# Fitting a nanobody to a MerR-type helical surface

How does a binder grip a pair of helices where greasy side chains lie right beside charged ones? This site, on an HTH merR-type domain-containing protein from Bacillota, mixes methionine, leucine and isoleucine with arginine and glutamate. Covering nonpolar surface is generally favorable, but taking water away from a charge is costly unless a partner replaces it.

The target sequence is: MTLLEMSREYGASAEIIHARVVELRAMERAQTDGEAARRLRRRVAELMPMWREMRELAALTARYYERSYHKNEKYTL

The binder is a nanobody, and its starting sequence is: DVQLVESGGGLVQPGGSLRLSCAASGFTISSYSMGWFRQAPGKEREFIGAIHAIIGRTYYAVSEKGRFTISRDNSKNTLYLQMNSLRPEDTAVYYCAASVIYFGARSEDLYAYWGQGTLVTVSS

The two are predicted to dock like this:
């Protein structure tokens, strides 16, 4: 798997996680039961660090791809 | 037609070992991140570990302390959970699941397909 392919997979994962967060927040807004709303908020809170990590990895691998693409050969240690 | 079927559950004595199987049909198991979860009576479903798509790297919930091992057999399209040094608190229904993201996920919200579960009872 290339750095470009990794970056795209991290980005795609971030989009999927974000879509799920949006769904859970919509479900929370529709809740009349405070306990159910708290459980939905907890589920969102679990997803947010994962979303951030995927976005960061997508950006990081994209940056390394640009460096590698700019250089024609493998270098030193 | 996507199906996950767990098997291998049963009664086992404390300190014993058990291997669970999860047979997949309707998709190629190595194309998706696969996870194991469990749910003890009266508790929320708990993440055990996952195996990443393609590269097959595994990772586990911190609480498992190396007692459990996830593997897969791509030729049989089957996921495994090897459980060693079993304790009464491991008594639960065990589920396999397929993730909707390429990379492994600890949140059940990121799993689209689930098996029906297999019961593991650890008791003397």
């Amino acid at each position: 798997m290339t750095l470009l392919e990794m970056s795209r997979e991290y980005g795609a994962s971030a989009e999927i996680i974000h879509a799920r967060v949006v769904e859970l927040r919509a479900m929370e807004r529709a809740q009349t039961d405070g306990e159910a709303a708290r459980r939905l908020r907890r589920r969102v809170a679990e997803l947010m660090p994962m979303w951030r990590e995927m976005r960061e990895l997508a950006a990081l691998t994209a940056r390394y791809y640009e460096r590698s693409y700019h250089k024609n050969e493998k270098y030193t240690l | 037609d996507v199906q996950l079927v767990e098997s291998g559950g049963g009664l086992v004595q404390p300190g014993g070992s058990l291997r669970l199987s999860c047979a997949a049909s309707g998709f190629t198991i190595s194309s998706y991140s696969m996870g194991w979860f469990r749910q003890a009576p009266g508790k929320e479903r708990e993440f055990i570990g996952a195996i990443h798509a393609i590269i097959g790297r595994t990772y586990y919930a911190v609480s498992e302390k190396g007692r459990f091992t996830i593997s897969r057999d791509n030729s049989k399209n089957t996921l495994y959970l090897q459980m060693n040094s079993l304790r009464p608190e491991d008594t639960a229904v065990y589920y396999c699941a397929a993730s909707v993201i390429y990379f492994g996920a600890r949140s059940e919200d990121l799993y689209a397909y689930w098996g029906q579960g297999t019961l593991v009872t650890v008791s003397s």

All structures and effects here are computed, with each outcome resting on a model's assessment of the interface and none on measurement. Numbering runs sequentially along each chain, without an antibody scheme. Each mutant is made from the running best and compared with it, beginning with the starting design.

## Tyr102Gly

Tyr102, in the binder's CDR3 loop, rests against target Met1 and Glu9. Is a colleague correct to expect weaker binding from Tyr102Gly?

No, predicted binding is comparable, and the starting design stays. Glycine only grazes target Glu9 and Ser13, which suggests that the tyrosine ring brings little net benefit.

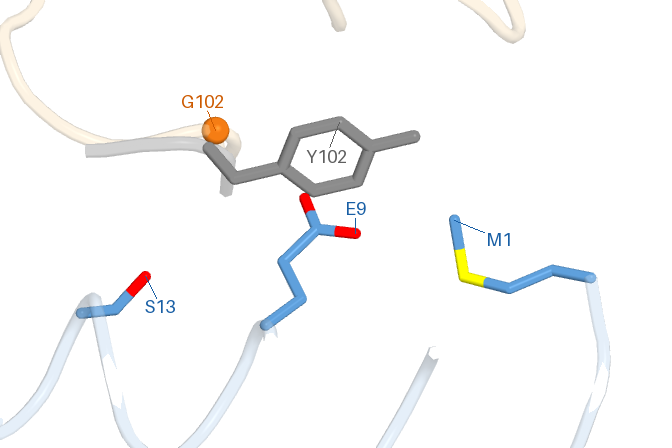
Tyr102Gly near target Met1, Glu9 and Ser13, with the old side chain in gray, the new residue in orange and the target in blue. Only one of the repeated predictions is pictured each time, with dashes for its possible hydrogen bonds; the description keeps to bonds found in a majority of the models.

## Phe103Trp

Next along CDR3, Phe103 lies against target Glu9 and Tyr10. Is predicted binding up, down or flat after Phe103Trp?

Flat, so phenylalanine remains. Tryptophan meets target Tyr10 and Met54, apparently trading one contact for another of similar worth.

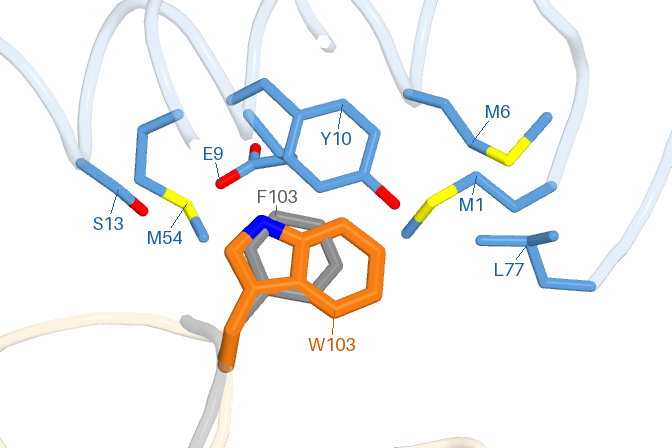
Phe103Trp among target residues including Glu9, Tyr10 and Met54.

## Tyr102Pro

Tyr102Pro replaces the CDR3 ring that leans on target Met1 and Glu9. Is this mutant predicted to be the better binder?

Yes, by a large margin, and it becomes the running best. Proline only brushes target Glu9 and Ser13, but other contacts appear: binder Ile54 with target Met1, binder Ile101 with target Met50, and binder Phe103 with target Ser13. Since glycine brings no such gain, proline's restricted backbone probably helps by shaping the loop.

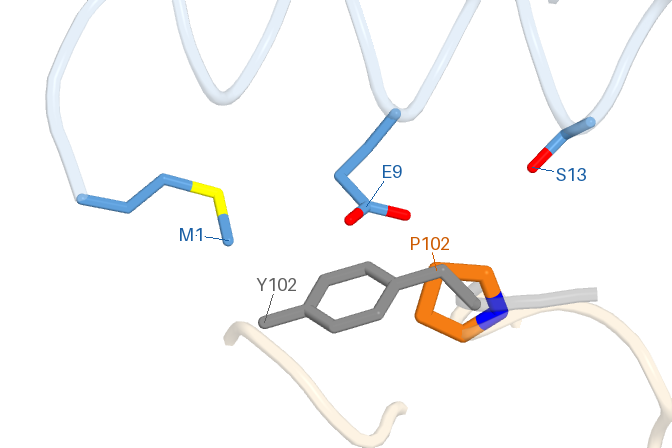
Tyr102Pro beside target Met1, Glu9 and Ser13.

## Phe103Leu

Binder Phe103 now touches target Glu9, Tyr10, Ser13 and Met54. Is it true that Phe103Leu weakens predicted binding?

Yes, greatly, and phenylalanine is kept. Leucine holds only target Tyr10. Binder Ile54 also loses target Met1, while binder Ile101 and Ala105 lose target Met50. Given that tryptophan is tolerated in the starting design, a broad aromatic face seems to matter more than greasiness alone.

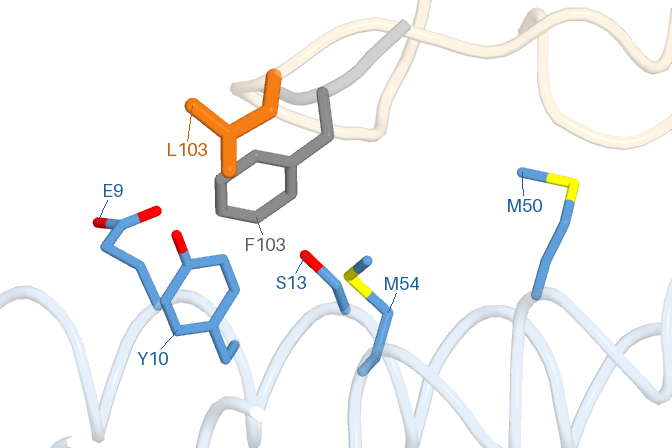
Phe103Leu with target Glu9, Tyr10, Ser13, Met50 and Met54.

## Val100Arg

Val100 in CDR3 makes only glancing contact with target Ile16. Does Val100Arg move predicted binding up, down or nowhere?

Down, and the mutation is set aside. Arginine likewise just reaches target Ile16. Binder Ile101 gains target Ile17, but binder Ser107 loses target Leu47, so the longer, charged side chain may alter how the loop sits.

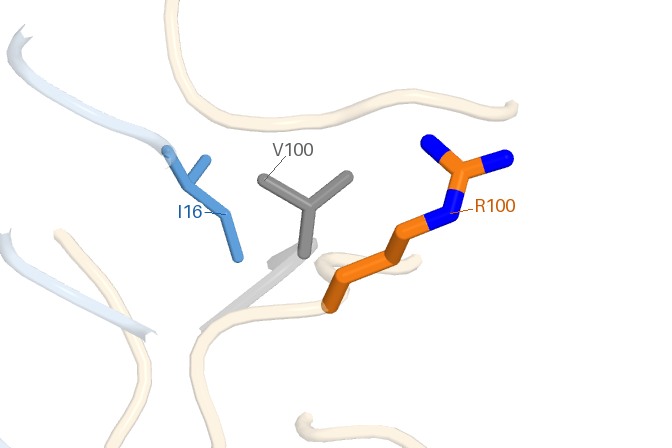
Val100Arg next to target Ile16.

## Asp109Asn

Asp109 in CDR3 forms salt bridges with target Arg20 and Arg43, and presses against Arg20 and Leu47. Is Asp109Asn predicted to bind better?

No, far worse, and aspartate stays. The model cannot place this mutant with confidence. Asparagine is nearly the same size but neutral, which points to the negative charge as what the two arginines require.

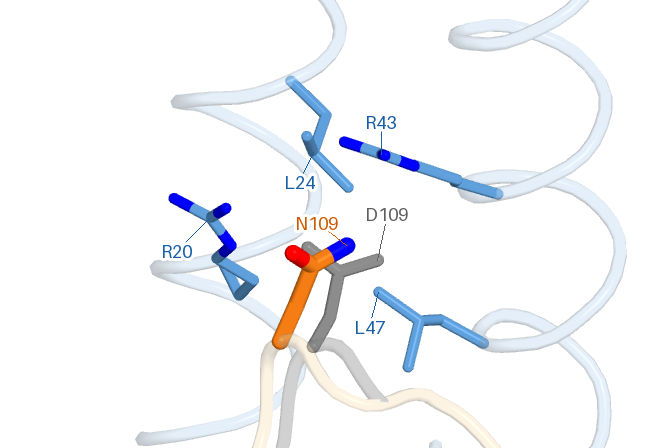
Asp109Asn with target Arg20, Leu24, Arg43 and Leu47.

## Asp109Gln

Asp109Gln puts a longer amide where the binder pairs with target Arg20 and Arg43. Would a colleague be justified in expecting poorer binding?

Yes, predicted binding falls steeply, and the mutant is dropped. No reliable arrangement of the complex emerges. Extra reach and hydrogen bonding apparently cannot substitute for charge.

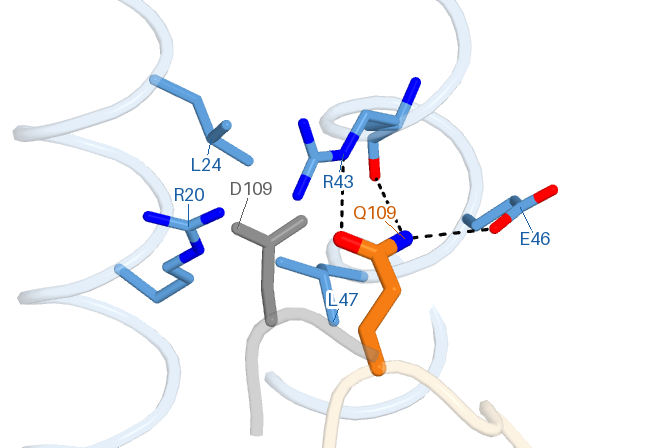
Asp109Gln among target residues including Arg20, Arg43 and Leu47.

## Ile101Val

Ile101 in CDR3 nestles against target Ser13, Ile16 and Met50. After Ile101Val, is computed binding higher, lower or level?

Much lower, so isoleucine is retained. The binder's placement becomes uncertain. Valine is only one carbon smaller, suggesting that this spot between the helices needs to be filled closely.

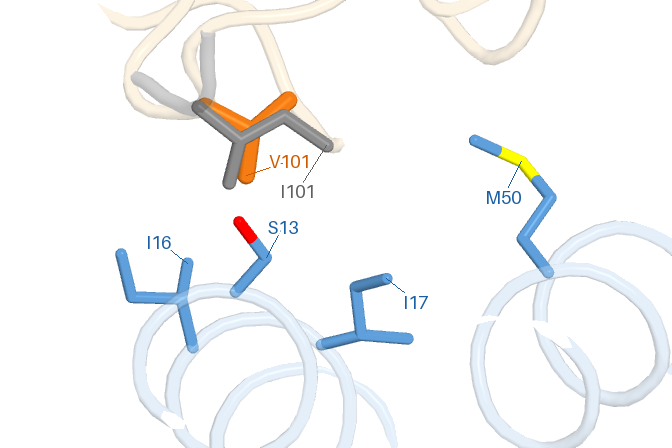
Ile101Val with target Ser13, Ile16, Ile17 and Met50.

## Pro102Asp

Binder Pro102 lightly touches target Glu9 and Ser13. Does the prediction favor Pro102Asp over the running best?

No, it is far worse, and proline stays. The model finds no trustworthy binding geometry. Losing the backbone restraint is one likely cost, and bringing a negative charge near target Glu9 may be another.

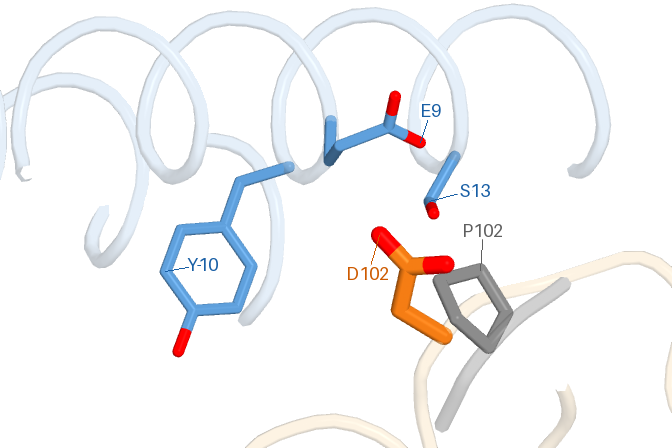
Pro102Asp near target Glu9, Tyr10 and Ser13.

## Ile54Leu

Ile54, in the binder's CDR2 loop, contacts target Met1 and Glu9. Is it fair to suspect that Ile54Leu binds more poorly?

No, modelled binding is about the same, and the running best is unchanged. Leucine touches the same residues, so this edge of the site seems indifferent to where the side chain branches.

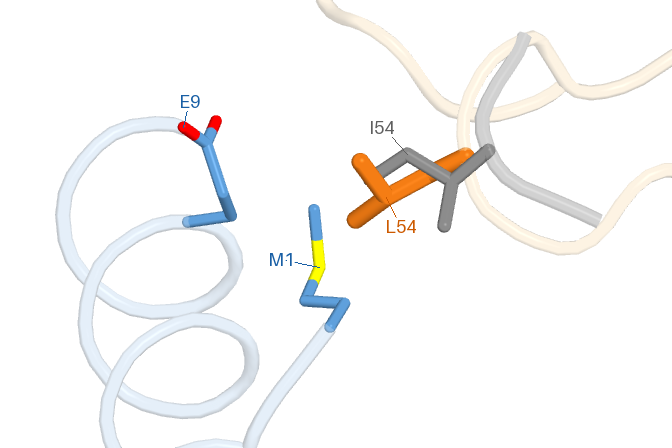
Ile54Leu beside target Met1 and Glu9.

## Ile101Thr

Ile101Thr changes the binder residue lying against target Ser13, Ile16 and Met50. Up, down or flat for predicted binding?

Sharply down, and isoleucine remains. The complex is no longer modelled with confidence. Threonine is short like valine and adds a hydroxyl, probably a poor match for this largely nonpolar patch.

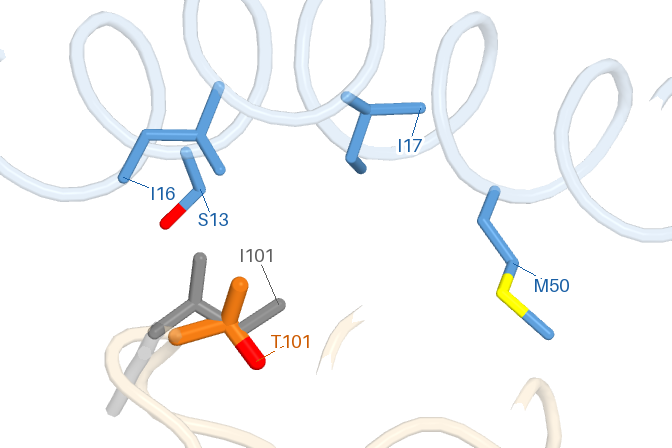
Ile101Thr with target Ser13, Ile16, Ile17 and Met50.

## Ile101Tyr

Ile101Tyr offers an aromatic ring where the binder meets target Ser13, Ile16 and Met50. Is it predicted to be the stronger binder?

No, it is predicted to be far weaker and is not kept. The binder shifts, with Tyr101 against target Met50, Glu53 and Met54 and hydrogen bonded to Glu53. The backbone of binder Val100 bonds to target Ser13, while binder Pro102 and Phe103 reach target Met54 and Glu53, respectively.

In exchange, binder framework residue Glu44 loses its salt bridge to target Arg42, and binder Ile54 and Phe103 leave target Met1 and Glu9. The ring seems too large for the original fit, and the new contacts do not appear to repay the move.

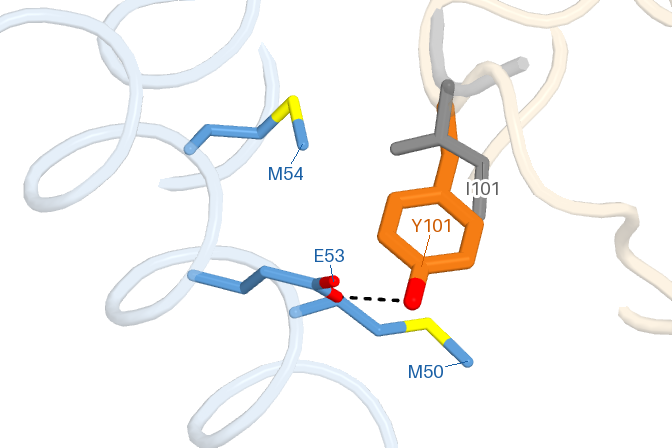
Ile101Tyr with target Met50, Glu53 and Met54, the earlier binder superimposed on the mutant's pose.

## Ser107Met

Ser107 in CDR3 sits against target Leu47. A colleague expects Ser107Met to bind less well; does the model agree?

Yes, the predicted loss is large, and serine stays. With no dependable structure to inspect, crowding by the long methionine is a plausible but unconfirmed cause.

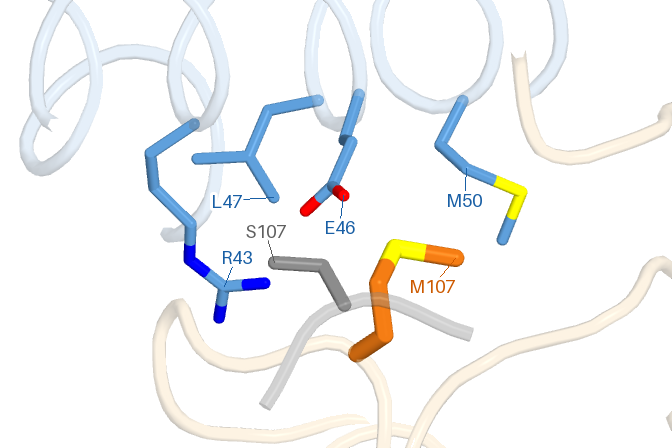
Ser107Met near target Arg43, Glu46, Leu47 and Met50.

## Ile55Gly

Ile55 in CDR2 has no consistent contact with the target. Does predicted binding rise, fall or hold after Ile55Gly?

It rises, and Gly55 joins Pro102 in the running best. Glycine makes no consistent contact either, so contacts do not explain the gain. An effect on the shape of CDR2 is possible.

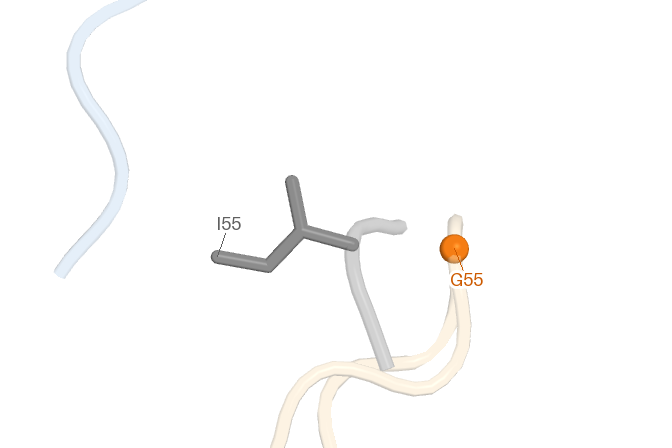
Ile55Gly, with no target residue near enough to draw.

## Val100Arg revisited

In the present running best, binder Val100 still only skims target Ile16. Is Val100Arg predicted to be better in this setting?

No, it is comparable, and valine stays. Arginine also skims target Ile16, and binder Ile101 again gains target Ile17, while binder Phe103 loses target Ser13. The mutation's cost seems to depend on the surrounding sequence, though it helps in neither setting.

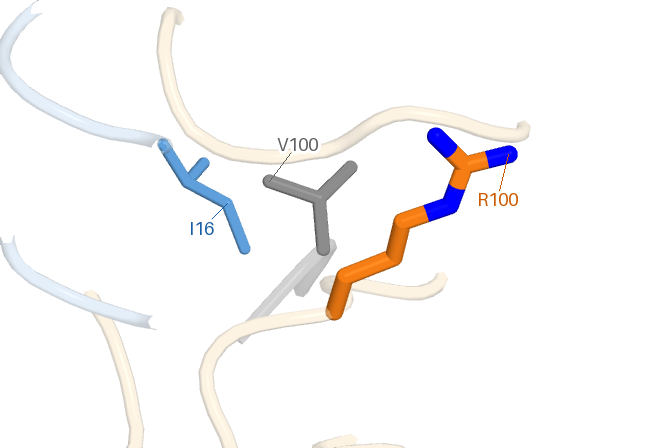
Val100Arg alongside target Ile16.

## Ser107Val

Ser107Val places a branched side chain where the binder touches target Leu47. Is it true that predicted binding suffers?

Yes, it is worse, and serine is retained. Valine touches target Glu46 as well as Leu47, so added contact is no guarantee of improvement. Together with the methionine result, this suggests a preference for something small and polar.

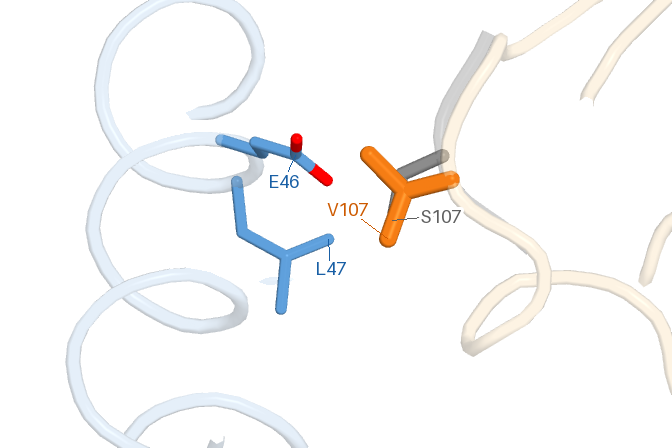
Ser107Val beside target Glu46 and Leu47.

## His52Thr

His52 in CDR2 makes no persistent contact with the target. Is computed binding up, down or flat with His52Thr?

Up, and the mutation is carried forward. Threonine also lacks a persistent contact, but binder Val100 now settles against target Ile16, while binder Ile101 loses target Met50. The smaller residue may let CDR3 adjust, although these contacts alone do not account for the gain.

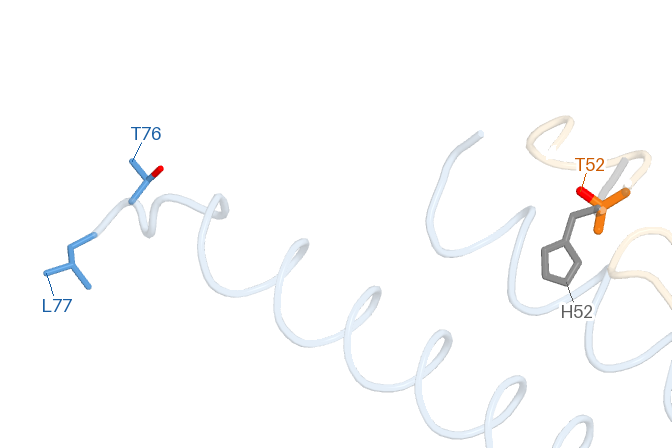
His52Thr with target Thr76 and Leu77.

## Leu110Phe

Leu110 in CDR3 lies among target Ile17, Leu47 and Met50. Is Leu110Phe predicted to be the better binder?

No, it is far worse, and leucine stays. The model gives no convincing placement. Both residues are hydrophobic, so the likely problem is fitting a larger, rigid ring into this space.

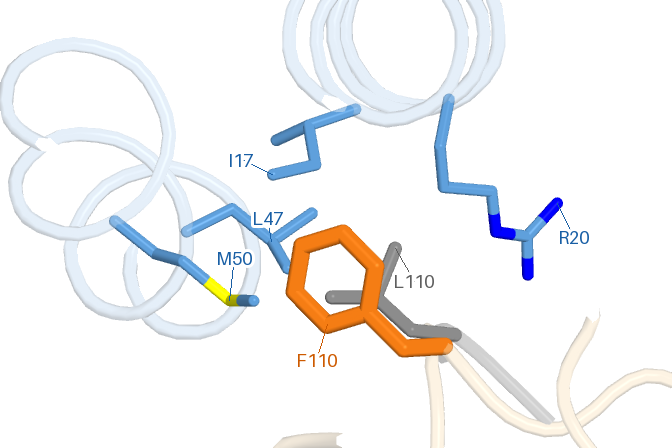
Leu110Phe superimposed on the earlier design's pose, with target Ile17, Arg20, Leu47 and Met50.

## Gly104Trp

Gly104 in CDR3 just reaches target Met50. Should a colleague expect weaker binding from Gly104Trp?

Yes, predicted binding is weaker, and glycine is kept. For all its size, tryptophan still only grazes target Met50. It may restrict the loop's backbone while offering little in return.

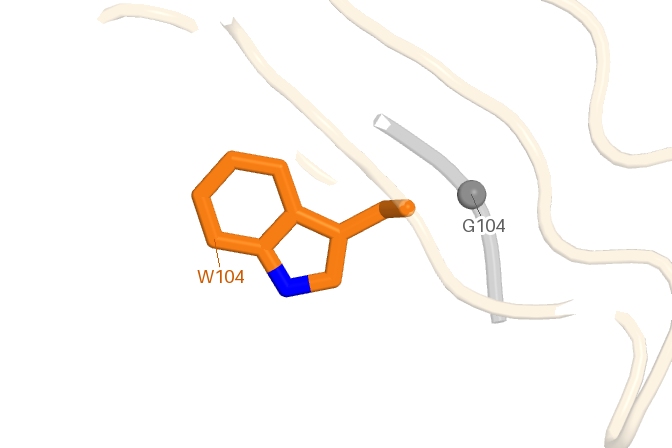
Gly104Trp, shown without any target residue.

## What does this target want from a binder?

The best design overall is His52Thr/Ile55Gly/Tyr102Pro. It is predicted to bind far better than the start, and its interface is modelled with confidence.

Its sequence is: DVQLVESGGGLVQPGGSLRLSCAASGFTISSYSMGWFRQAPGKEREFIGAITAIGGRTYYAVSEKGRFTISRDNSKNTLYLQMNSLRPEDTAVYYCAASVIPFGARSEDLYAYWGQGTLVTVSS

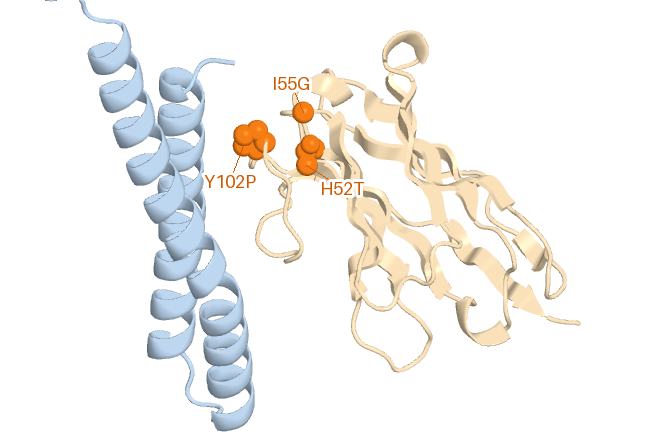
The whole final complex, with the target in pale blue, the binder in pale orange and His52Thr/Ile55Gly/Tyr102Pro marked by orange spheres.

The predictions favor a closely fitted nonpolar core supplied by CDR3. Binder Ile101 covers target Ser13 and Ile16, with binder Val100 also against Ile16, and binder Leu110 meets target Ile17, Leu47 and Met50. Binder position 103 suits an aromatic ring, with phenylalanine spanning target Met6, Glu9, Tyr10 and Met54. At the edge, either isoleucine or leucine at binder position 54 serves against target Met1 and Glu9.

Beside that core, the predictions favor negative charge, with binder Asp109 pairing with target Arg20 and Arg43. Binder Glu44 also pairs with target Arg42, although no mutant tests it directly. The gains come from binder residues that touch the target little if at all and probably shape the loops: proline at 102, glycine at 55 and threonine at 52.

The predictions argue against neutralizing binder Asp109, shrinking or enlarging Ile101, trading the ring of Phe103 for leucine, and adding bulk at Gly104, Ser107 or Leu110.